Biochemist: The target is a Bacteroidota dihydrofolate reductase: MKLSILAAIDRNYGIGKDNALLWHLPADLRFFKTKTTGHTIIMGRNTFESIGGGKPLPNRTTIILTKNPHYNAPENCKIAHSLQHAIDMCANKDELFICGGAQIYALALPLVHTMYITHVHATLQADTFFPKWNPNEWKKVSETHCDADEKHAYSYTFAEYIKY

The starting design is an antibody Fv: VH: EVQLQQSGAELVKPGASVKLSCTASGFEFEDYLMHWVKQRPEQGLEWIGRIEPILGFIKYDPKFQGKATITADTSSNAAYLQLSSLTSEDTAVYFCARQALLALYWGQGTLVTVSS VL: DIVLTQSPASLAVSLGQRATISCRASESLYLDGENLLHWYQQKPGQPPKLLIYRGSKLESGIPTRFSGSGSRTDFTLTINPVEADDVATYYCQQSFSTYVAFGGGTKLEIK

Backbone model:
């Protein structure tokens, strides 16, 4: 079973502000959709609640990570009270994706061997950041640069990292 | 040609609900944020909210939380605005708008008149 | 919440003269080299139409007598020279925050 991080970050490792994304990058949203469809995703309660509509994304299993023992899961969602608990719930799955927020990324970083990072080529005003990693511990195994265009205000690079 | 075609005028009774449509053509609908904006007679523009069609993320102005429901259907290239529990304060023109590079490109508007 | 304050609320200008419309933001709209402030023209019975995006960039098909200037918190739409077709209400809009806000509008009339 493979545990992977999926994140988009700006030049200063920013991931959000006021519980919202700092950008609209449809190619990155489509990458997220393609990667996670048919799989299990793990996200913190705050991240889950900050997405619009308050409903889980379709065609995938959502595990909401919270320490609140009284949190009521929406229909078709699962609750875990620790990252290890969420991992243990998925012993028969082929891949699990960690989808944020910042605290969940920090907990996951020591445990994952794969990161899918979208590097957004901008410096934006973030209040929430992805944890810094040691570049000597990670091999960039692929990257794809995409230019800004009519739909994307910033250029961006899809990168895949595997831990040595 | 890029086009947003909105549904026709509505005359509705207080307490009812109405669902307005905004059909897109000439662009890849799911790649653009779709906004809804209210304008009461001889008044300014009030942002209602927006939807991101790929994943369905929605943001509302808090003033419209519970009043408005925004949806999108990528198979029909349409965004929808549902307004519930209508009162005379809901009498307005409602615009949809496509966001491109942070600016808005507008449909023709739909007049909703709430009258007993 | 970002508040946009337009002034004046209405304005009467002679044909051929210069009109100046102000939009002031409660916080800076400058981000990553761009001012995230846009200007729209709305004629009676019509939807708003984009004139200027990102502070100063002229939208395709808009006459060069429309221009935008300013930065951060203080922005100006200039119409020079004013023509009869310019009778409309003008709105500024910010896209800096996760919430969209419009200015209150400025009506332009011909004296």
């Amino acid at each position: 079973m493979k545990l992977s991080i999926l994140a988009a970050i700006d030049r200063n490792y920013g991931i959000g502000k006021d519980n919202a994304l700092l950008w609209h990058l449809p190619a990155d949203l489509r990458f997220f959709k393609t990667k996670t469809t048919g799989h299990t995703i793990i996200m913190g309660r705050n991240t889950f609640e900050s997405i619009g509509g308050g409903k889980p994304l379709p065609n995938r299993t959502t595990i909401i990570l919270t320490k609140n023992p009284h949190y009521n899961a929406p229909e078709n969602c699962k609750i875990a009270h620790s990252l290890q608990h969420a991992i243990d719930m998925c012993a028969n799955k082929d891949e699990l994706f960690i989808c944020g927020g910042a605290q969940i990324y920090a907990l996951a970083l020591p445990l994952v061997h794969t990161m899918y990072i979208t590097h957004v080529h901008a410096t934006l005003q973030a209040d929430t950041f992805f944890p810094k990693w040691n570049p000597n511990e990670w091999k960039k195994v692929s990257e794809t640069h995409c230019d800004a265009d009519e739909k994307h205000a910033y250029s961006y690079t899809f990168a895949e990292y595997i831990k040595y | 040609e890029v086009q947003l075609q909105q549904s026709g005028a509505e005359l509705v009774k207080p307490g009812a609900s109405v669902k307005l449509s905004c059909t897109a053509s000439g662009f890849e609908f799911e790649d653009y944020l779709m906004h809804w904006v209210k304008q009461r007679p001889e008044q300014g523009l009030e942002w209602i909210g927006r939807i991101e069609p790929i994943l369905g993320f929605i943001k509302y102005d808090p003033k419209f939380q519970g009043k408005a429901t925004i949806t999108a259907d990528t198979s029909s290239n349409a965004a929808y605005l549902q307004l519930s529990s209508l009162t005379s304060e809901d009498t307005a023109v409602y615009f949809c708008a496509r966001q491109a590079l942070l600016a808005l490109y507008w449909g023709q508007g739909t007049l909703v008149t709430v009258s007993s | 919440d970002i508040v946009l304050t337009q002034s004046p609320a209405s304005l009467a200008v002679s044909l051929g003269q210069r009109a100046t419309i102000s939009c002031r933001a409660s916080e800076s709209l400058y981000l990553d080299g761009e001012n995230l402030l846009h200007w729209y023209q709305q004629k009676p019975g019509q939807p708003p139409k984009l004139l200027i995006y990102r502070g100063s960039k002229l939208e395709s098909g808009i006459p060069t007598r429309f221009s935008g200037s300013g930065s951060r918190t203080d922005f100006t739409l200039t119409i020079n020279p004013v023509e009869a077709d310019d009778v409309a209400t003008y709105y500024c809009q910010q896209s800096f925050s996760t919430y969209v806000a419009f200015g209150g509008g400025t009506k332009l009339e011909i004296k």

How does it sit?

Structural biologist: All structures and binding outcomes here are computed, not measured. HC and LC mark the binder's heavy and light chains, unprefixed residues are the target's, and numbering is sequential along each chain.

HC Glu28, HC Glu30 and HC Asp31 face the basic Arg30 and Lys151, while HC Tyr32 and HC Arg98 engage Glu150. HC Ile54 and HC Leu55 cover the helix around Leu29, and HC Phe57 meets Ile51. LC Asp32 pairs with Arg11.

Biochemist: Would HC p.Ile54Glu with HC p.Phe57Met leave this Fv worse at binding the target, or better?

Structural biologist: Worse, by prediction. Methionine adds Leu21 and Leu29 contacts, but glutamate trades packing against Pro26, Leu29 and Arg30 for a Lys33 salt bridge, and HC Glu30 loses Arg30. The start remains the working design.

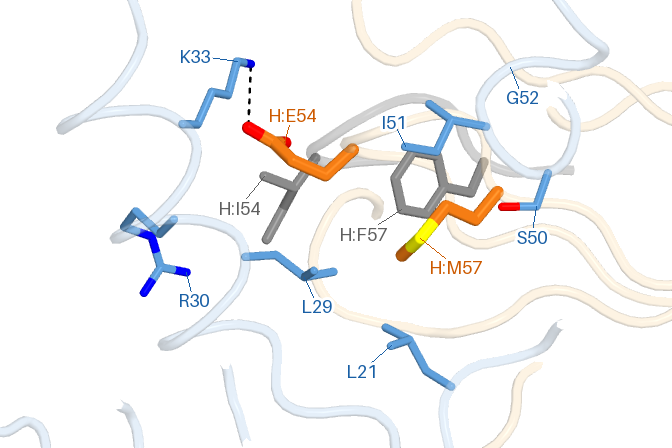
HC p.Phe57Met and HC p.Ile54Glu near Leu21, Leu29 and Lys33, with old side chains gray, new ones orange and target residues blue. Only one of the repeated predictions is pictured each time, with dashes for its possible hydrogen bonds; the text follows the consensus of the predictions, so the two can differ.

Biochemist: Does HC p.Phe57Trp with HC p.Ile58Asn gain or lose affinity?

Structural biologist: Neither; predicted affinity is roughly conserved. Tryptophan reaches beyond Ile51 to Leu21, Gly52 and Leu57, while asparagine stays peripheral. The extra contacts bring no evident benefit, and neither change is kept.

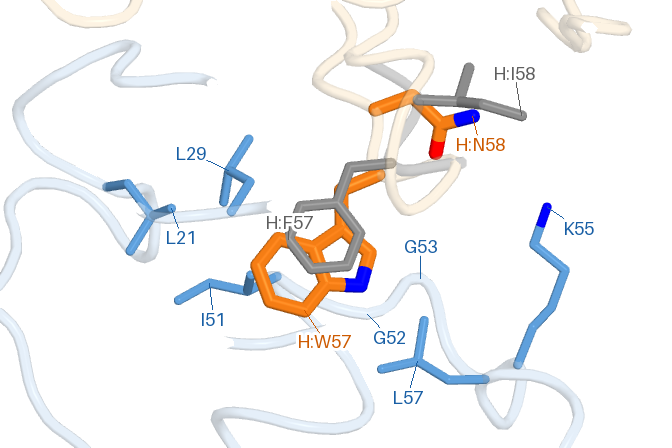
HC p.Phe57Trp and HC p.Ile58Asn near Leu21, Ile51 and Leu57.

Biochemist: Do HC p.Leu33Phe and HC p.Ile58Pro bring stronger binding?

Structural biologist: No, modelled binding weakens greatly. Phenylalanine still meets His24, but HC Asp31 and LC Asp32 lose hydrogen bonds to His24 and Thr123, respectively. Added bulk or proline's rigidity may shift the fit.

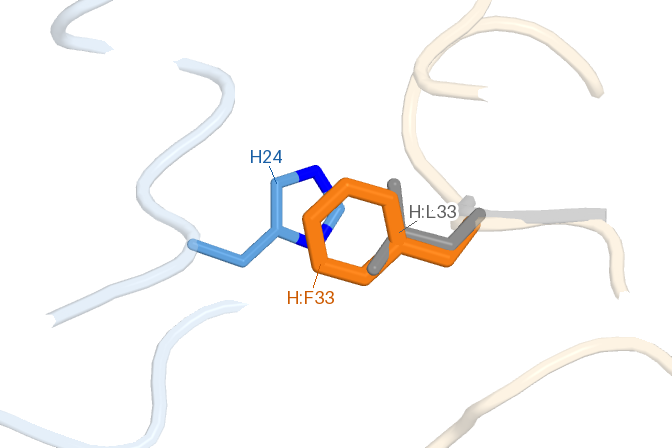
HC p.Leu33Phe beside His24.

Biochemist: Does HC p.Glu30Gly with LC p.Thr98Met raise, lower or preserve binding?

Structural biologist: It lowers predicted binding sharply. Glycine removes the acid paired with Arg30, and methionine enlarges a residue lying against Ala20. The variant cannot be placed reliably, so its contacts are unknown.

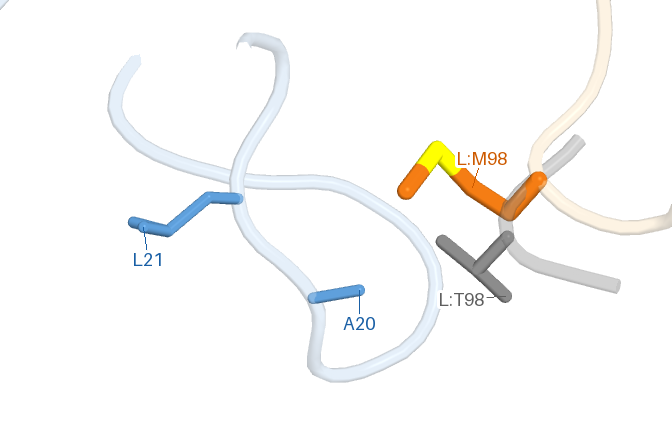
LC p.Thr98Met near Ala20 and Leu21.

Biochemist: Do HC p.Tyr32Ile, HC p.Leu33Pro, HC p.Leu101Glu and LC p.Phe96Asn make a weaker binder?

Structural biologist: Yes, weaker in the model. Proline keeps His24 and asparagine stays marginal, but tyrosine's hold on Glu150 and Lys151 disappears. Glutamate replaces a leucine that lay against Glu150, possibly adding repulsion.

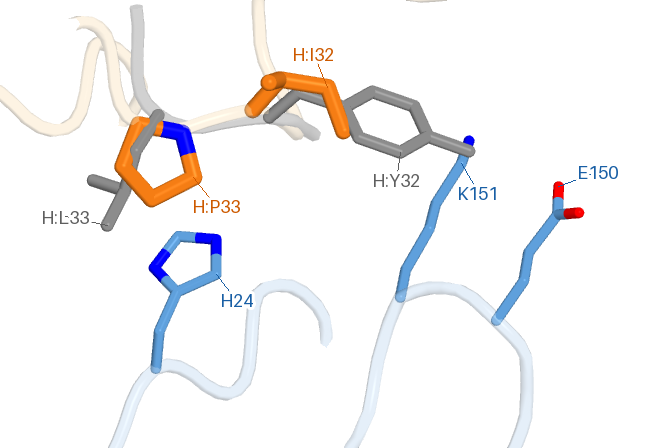
HC p.Tyr32Ile and HC p.Leu33Pro near His24, Glu150 and Lys151.

Biochemist: Would HC p.Glu28Leu, HC p.Asp31Asn, HC p.Leu33Val and HC p.Arg98Lys give a worse binder or a better one?

Structural biologist: Far worse, as computed. Valine retains His24, but the other positions lose their salt bridges to Arg30, Lys151 and Glu150. Lysine keeps arginine's charge yet may lack its reach.

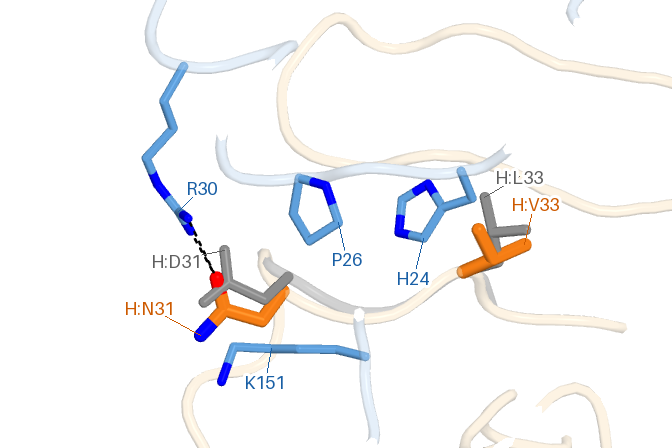
HC p.Asp31Asn and HC p.Leu33Val near His24, Arg30 and Lys151.

Biochemist: Is affinity gained or lost with HC p.Asp31Gln, HC p.Leu33Ile, HC p.Leu55Met and HC p.Phe57Leu?

Structural biologist: Much predicted affinity is lost. The hydrophobic replacements keep most of their partners. Glutamine hydrogen-bonds to Lys151 but, being neutral, cannot reproduce aspartate's salt bridges, which may contribute.

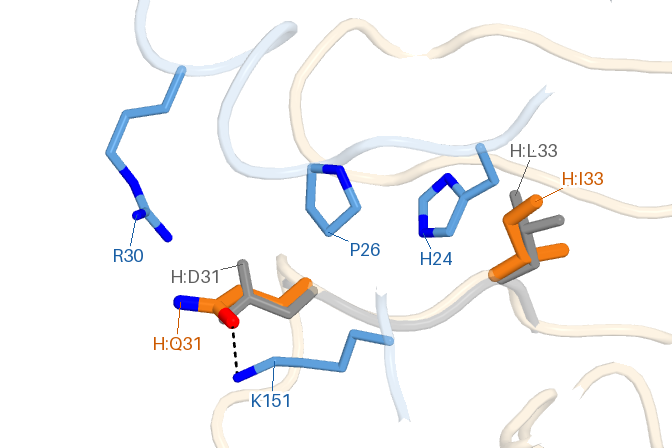
HC p.Asp31Gln and HC p.Leu33Ile near His24, Arg30 and Lys151.

Biochemist: Does HC p.Ile58Arg with LC p.Phe96Tyr strengthen binding?

Structural biologist: No, expected binding about matches the working design, which stays. Arginine, like isoleucine, only grazes the target. The new tyrosine settles against Gln125, while HC Tyr32 loses its Glu150 hydrogen bond.

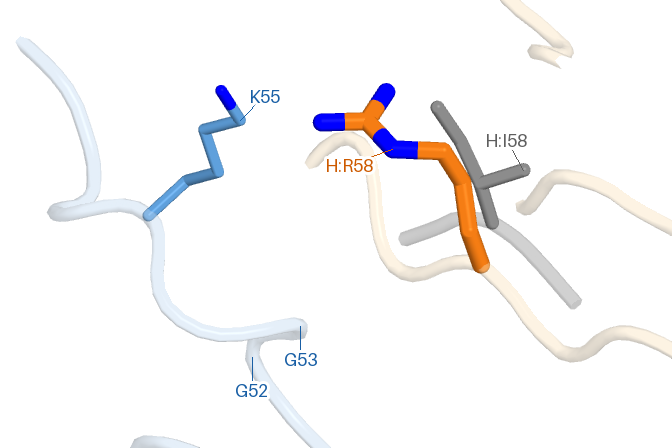
HC p.Ile58Arg near Gly52, Gly53 and Lys55.

Biochemist: Do HC p.Tyr32His and HC p.Ile54Val raise, lower or preserve binding?

Structural biologist: They lower it greatly in the prediction. Both shorten contacting side chains, one facing Glu150 and Lys151, the other the Leu29 helix. No dependable arrangement emerges to explain the loss.

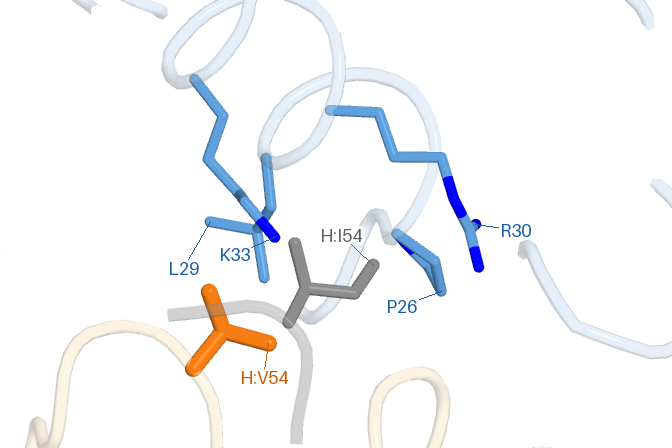
HC p.Ile54Val near Pro26, Leu29 and Arg30.

Biochemist: Does HC p.Ile54Glu with LC p.Leu31Arg weaken binding?

Structural biologist: Yes, computed binding is far weaker. Glutamate again swaps its helix packing for Lys33, and HC Glu30 again loses Arg30. Arginine keeps Leu124 but exchanges Gln125 for Thr123.

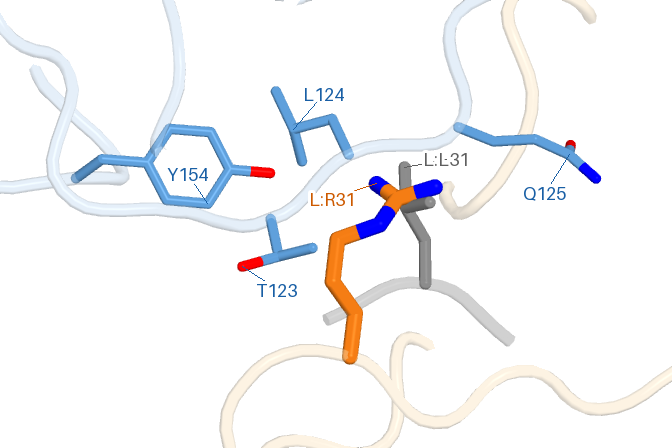
LC p.Leu31Arg near Thr123, Leu124 and Gln125.

Biochemist: Would HC p.Asp31Leu with HC p.Ile54Phe be worse at holding the target, or better?

Structural biologist: Much worse, by prediction, with no trustworthy placement. Leucine cannot form aspartate's salt bridges to Arg30 and Lys151, and phenylalanine might crowd the helix where isoleucine fits.

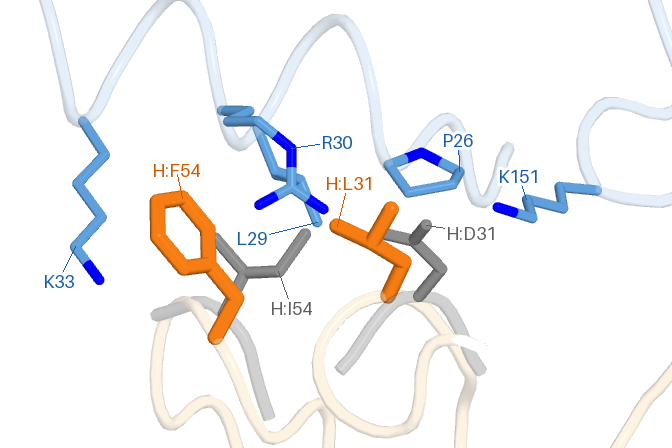
HC p.Asp31Leu and HC p.Ile54Phe, overlaid on the working design's pose, near Leu29, Arg30 and Lys151.

Biochemist: Do HC p.Glu30Pro, HC p.Asp31Thr, HC p.Ile54Leu and HC p.Ile58Met gain or lose affinity?

Structural biologist: They lose modelled affinity heavily. Threonine hydrogen-bonds to Lys151, but both acids' salt bridges vanish, a plausible cause. Leucine also gives up Pro26, while methionine remains peripheral.

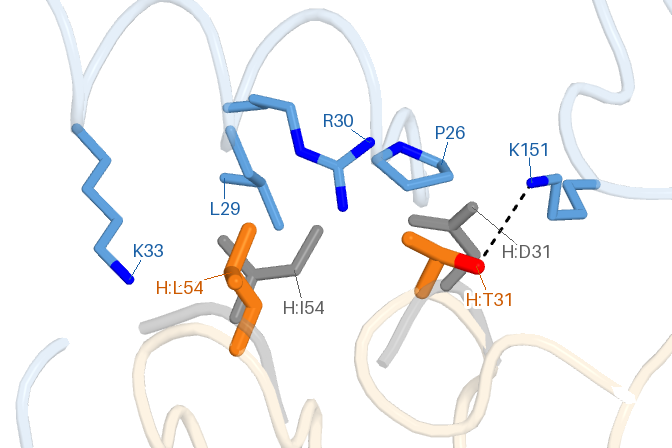
HC p.Asp31Thr and HC p.Ile54Leu near Pro26, Arg30 and Lys151.

Biochemist: Does stronger binding follow from HC p.Asp31Asn, HC p.Leu33Ser, HC p.Leu55Thr and LC p.Asp32Tyr?

Structural biologist: No, predicted binding falls steeply. Acids facing Arg30, Lys151 and Arg11 go, along with leucines against His24 and the helix. The resulting complex is too uncertain to interpret.

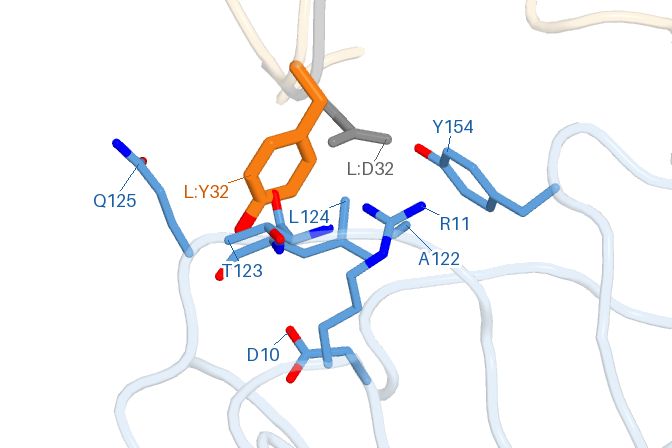
LC p.Asp32Tyr, overlaid on the working design's pose, near Arg11, Ala122 and Thr123.

Biochemist: Does HC p.Leu55Ser with LC p.Asp32Ser raise, lower or preserve binding?

Structural biologist: It roughly preserves computed binding. HC Ser55 keeps Leu29 but loses Phe32 and Lys33, and LC Ser32 loses Arg11 and Thr123. New contacts, including a hydrogen bond from HC Glu52 to His24, may compensate. The start is still the working design.

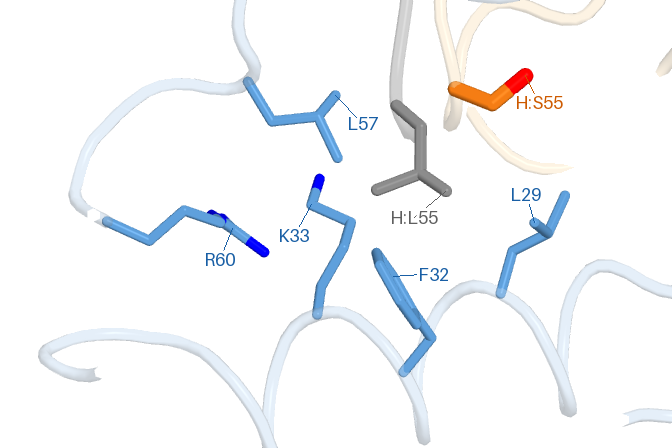
HC p.Leu55Ser near Leu29, Phe32 and Lys33.

Biochemist: Do HC p.Tyr32Val, HC p.Leu33Met, HC p.Gly56Lys and LC p.Thr98Ile make a weaker binder?

Structural biologist: Yes, far weaker by prediction. Valine cannot offer tyrosine's hydrogen bond to Glu150, and the others alter residues beside His24, Gly52 and Ala20. Without a credible placement, the cause stays open.

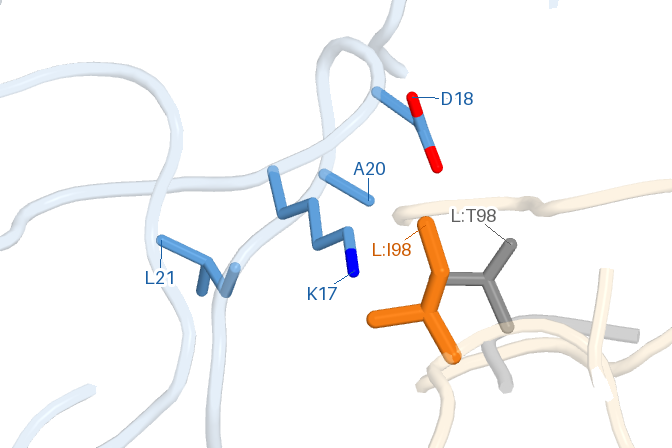
LC p.Thr98Ile near Lys17, Asp18 and Ala20.

Biochemist: Would HC p.Phe57Met with LC p.Glu34Arg give a worse binder or a better one?

Structural biologist: Better, in the model, and this becomes the working design. Flexible methionine keeps Ile51 and adds the hydrophobic Leu21 and Leu29. Where glutamate had no steady partner, arginine hydrogen-bonds to the Ala153 backbone and lies against Tyr154. HC Lys59 and LC Thr98 gain hydrogen bonds to Asp18, though HC Tyr32 loses its own to Glu150. Methionine also appears in the unfavorable first round, so its companion change seems to matter.

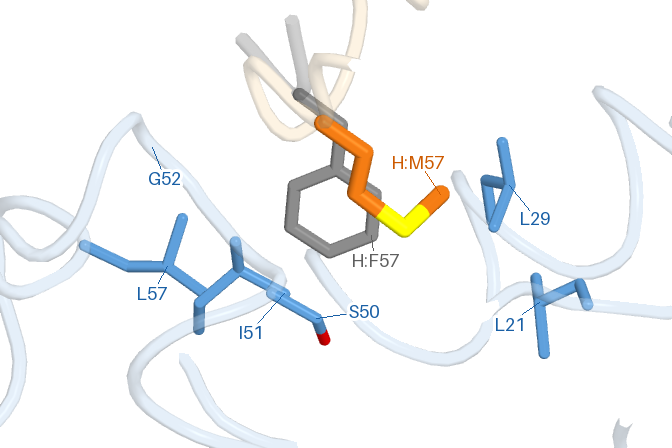
HC p.Phe57Met near Leu21, Leu29 and Ile51.

Biochemist: Does adding HC p.Gly56Ser, HC p.Leu101Gln, LC p.Leu31Glu and LC p.Phe96Leu gain or lose affinity?

Structural biologist: It gains predicted affinity, and all four are kept. Serine retains glycine's backbone hydrogen bond with Gly52 and adds one with Gly53. Glutamine trades Glu150 packing for a hydrogen bond to the Asp149 backbone. Glutamate keeps Leu124 and bonds to the Gln125 backbone, while LC Leu96 maintains Gln125 packing. HC Tyr32 and HC Arg98 regain Glu150, although LC Thr98 loses its Asp18 bond. No single change can be credited.

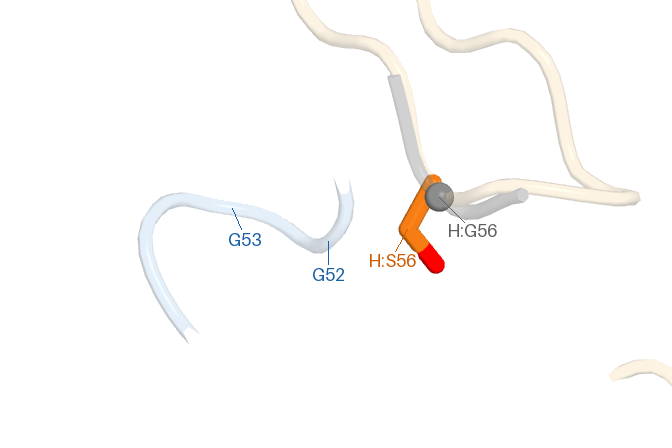
HC p.Gly56Ser beside Gly52 and Gly53.

Biochemist: Which design is best overall?

Structural biologist: That one, carrying HC p.Gly56Ser, HC p.Phe57Met, HC p.Leu101Gln, LC p.Leu31Glu, LC p.Glu34Arg and LC p.Phe96Leu. Its interface is confidently modelled, and it is predicted to bind far better than the start: VH: EVQLQQSGAELVKPGASVKLSCTASGFEFEDYLMHWVKQRPEQGLEWIGRIEPILSMIKYDPKFQGKATITADTSSNAAYLQLSSLTSEDTAVYFCARQAQLALYWGQGTLVTVSS VL: DIVLTQSPASLAVSLGQRATISCRASESLYEDGRNLLHWYQQKPGQPPKLLIYRGSKLESGIPTRFSGSGSRTDFTLTINPVEADDVATYYCQQSLSTYVAFGGGTKLEIK

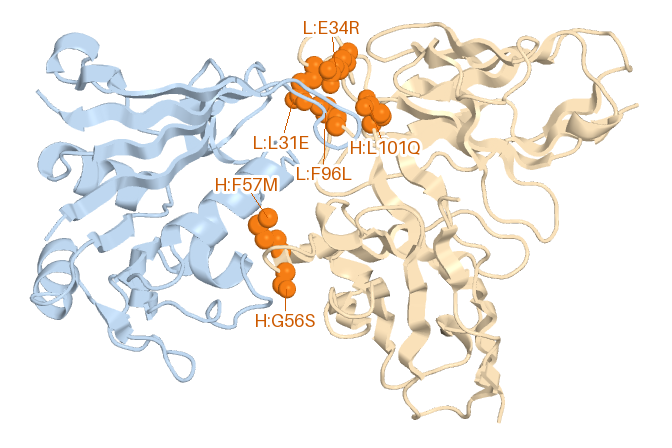
The final complex, with the target pale blue, the binder pale orange and changed side chains as orange spheres.

Biochemist: What does this target want from a binder?

Structural biologist: The predictions favor acids at HC 30 and 31 facing Arg30 and Lys151, with HC Tyr32 and HC Arg98 on Glu150. They favor aliphatic packing nearby: HC Leu33 on His24, HC Ile54 on the helix, and HC Met57 among Leu21, Leu29 and Ile51. They also favor polar residues that hydrogen-bond to the target's loop backbones, namely HC Ser56, HC Gln101, LC Glu31 and LC Arg34. HC Leu55 and LC Asp32 make good contacts but tolerate serine together.

Because the changes come in groups, each preference is an inference. Still, the predictions argue against neutralizing HC Glu30 or HC Asp31, or replacing HC Tyr32, HC Leu33 or HC Ile54: every variant that does so fares worse, even when the replacement looks conservative.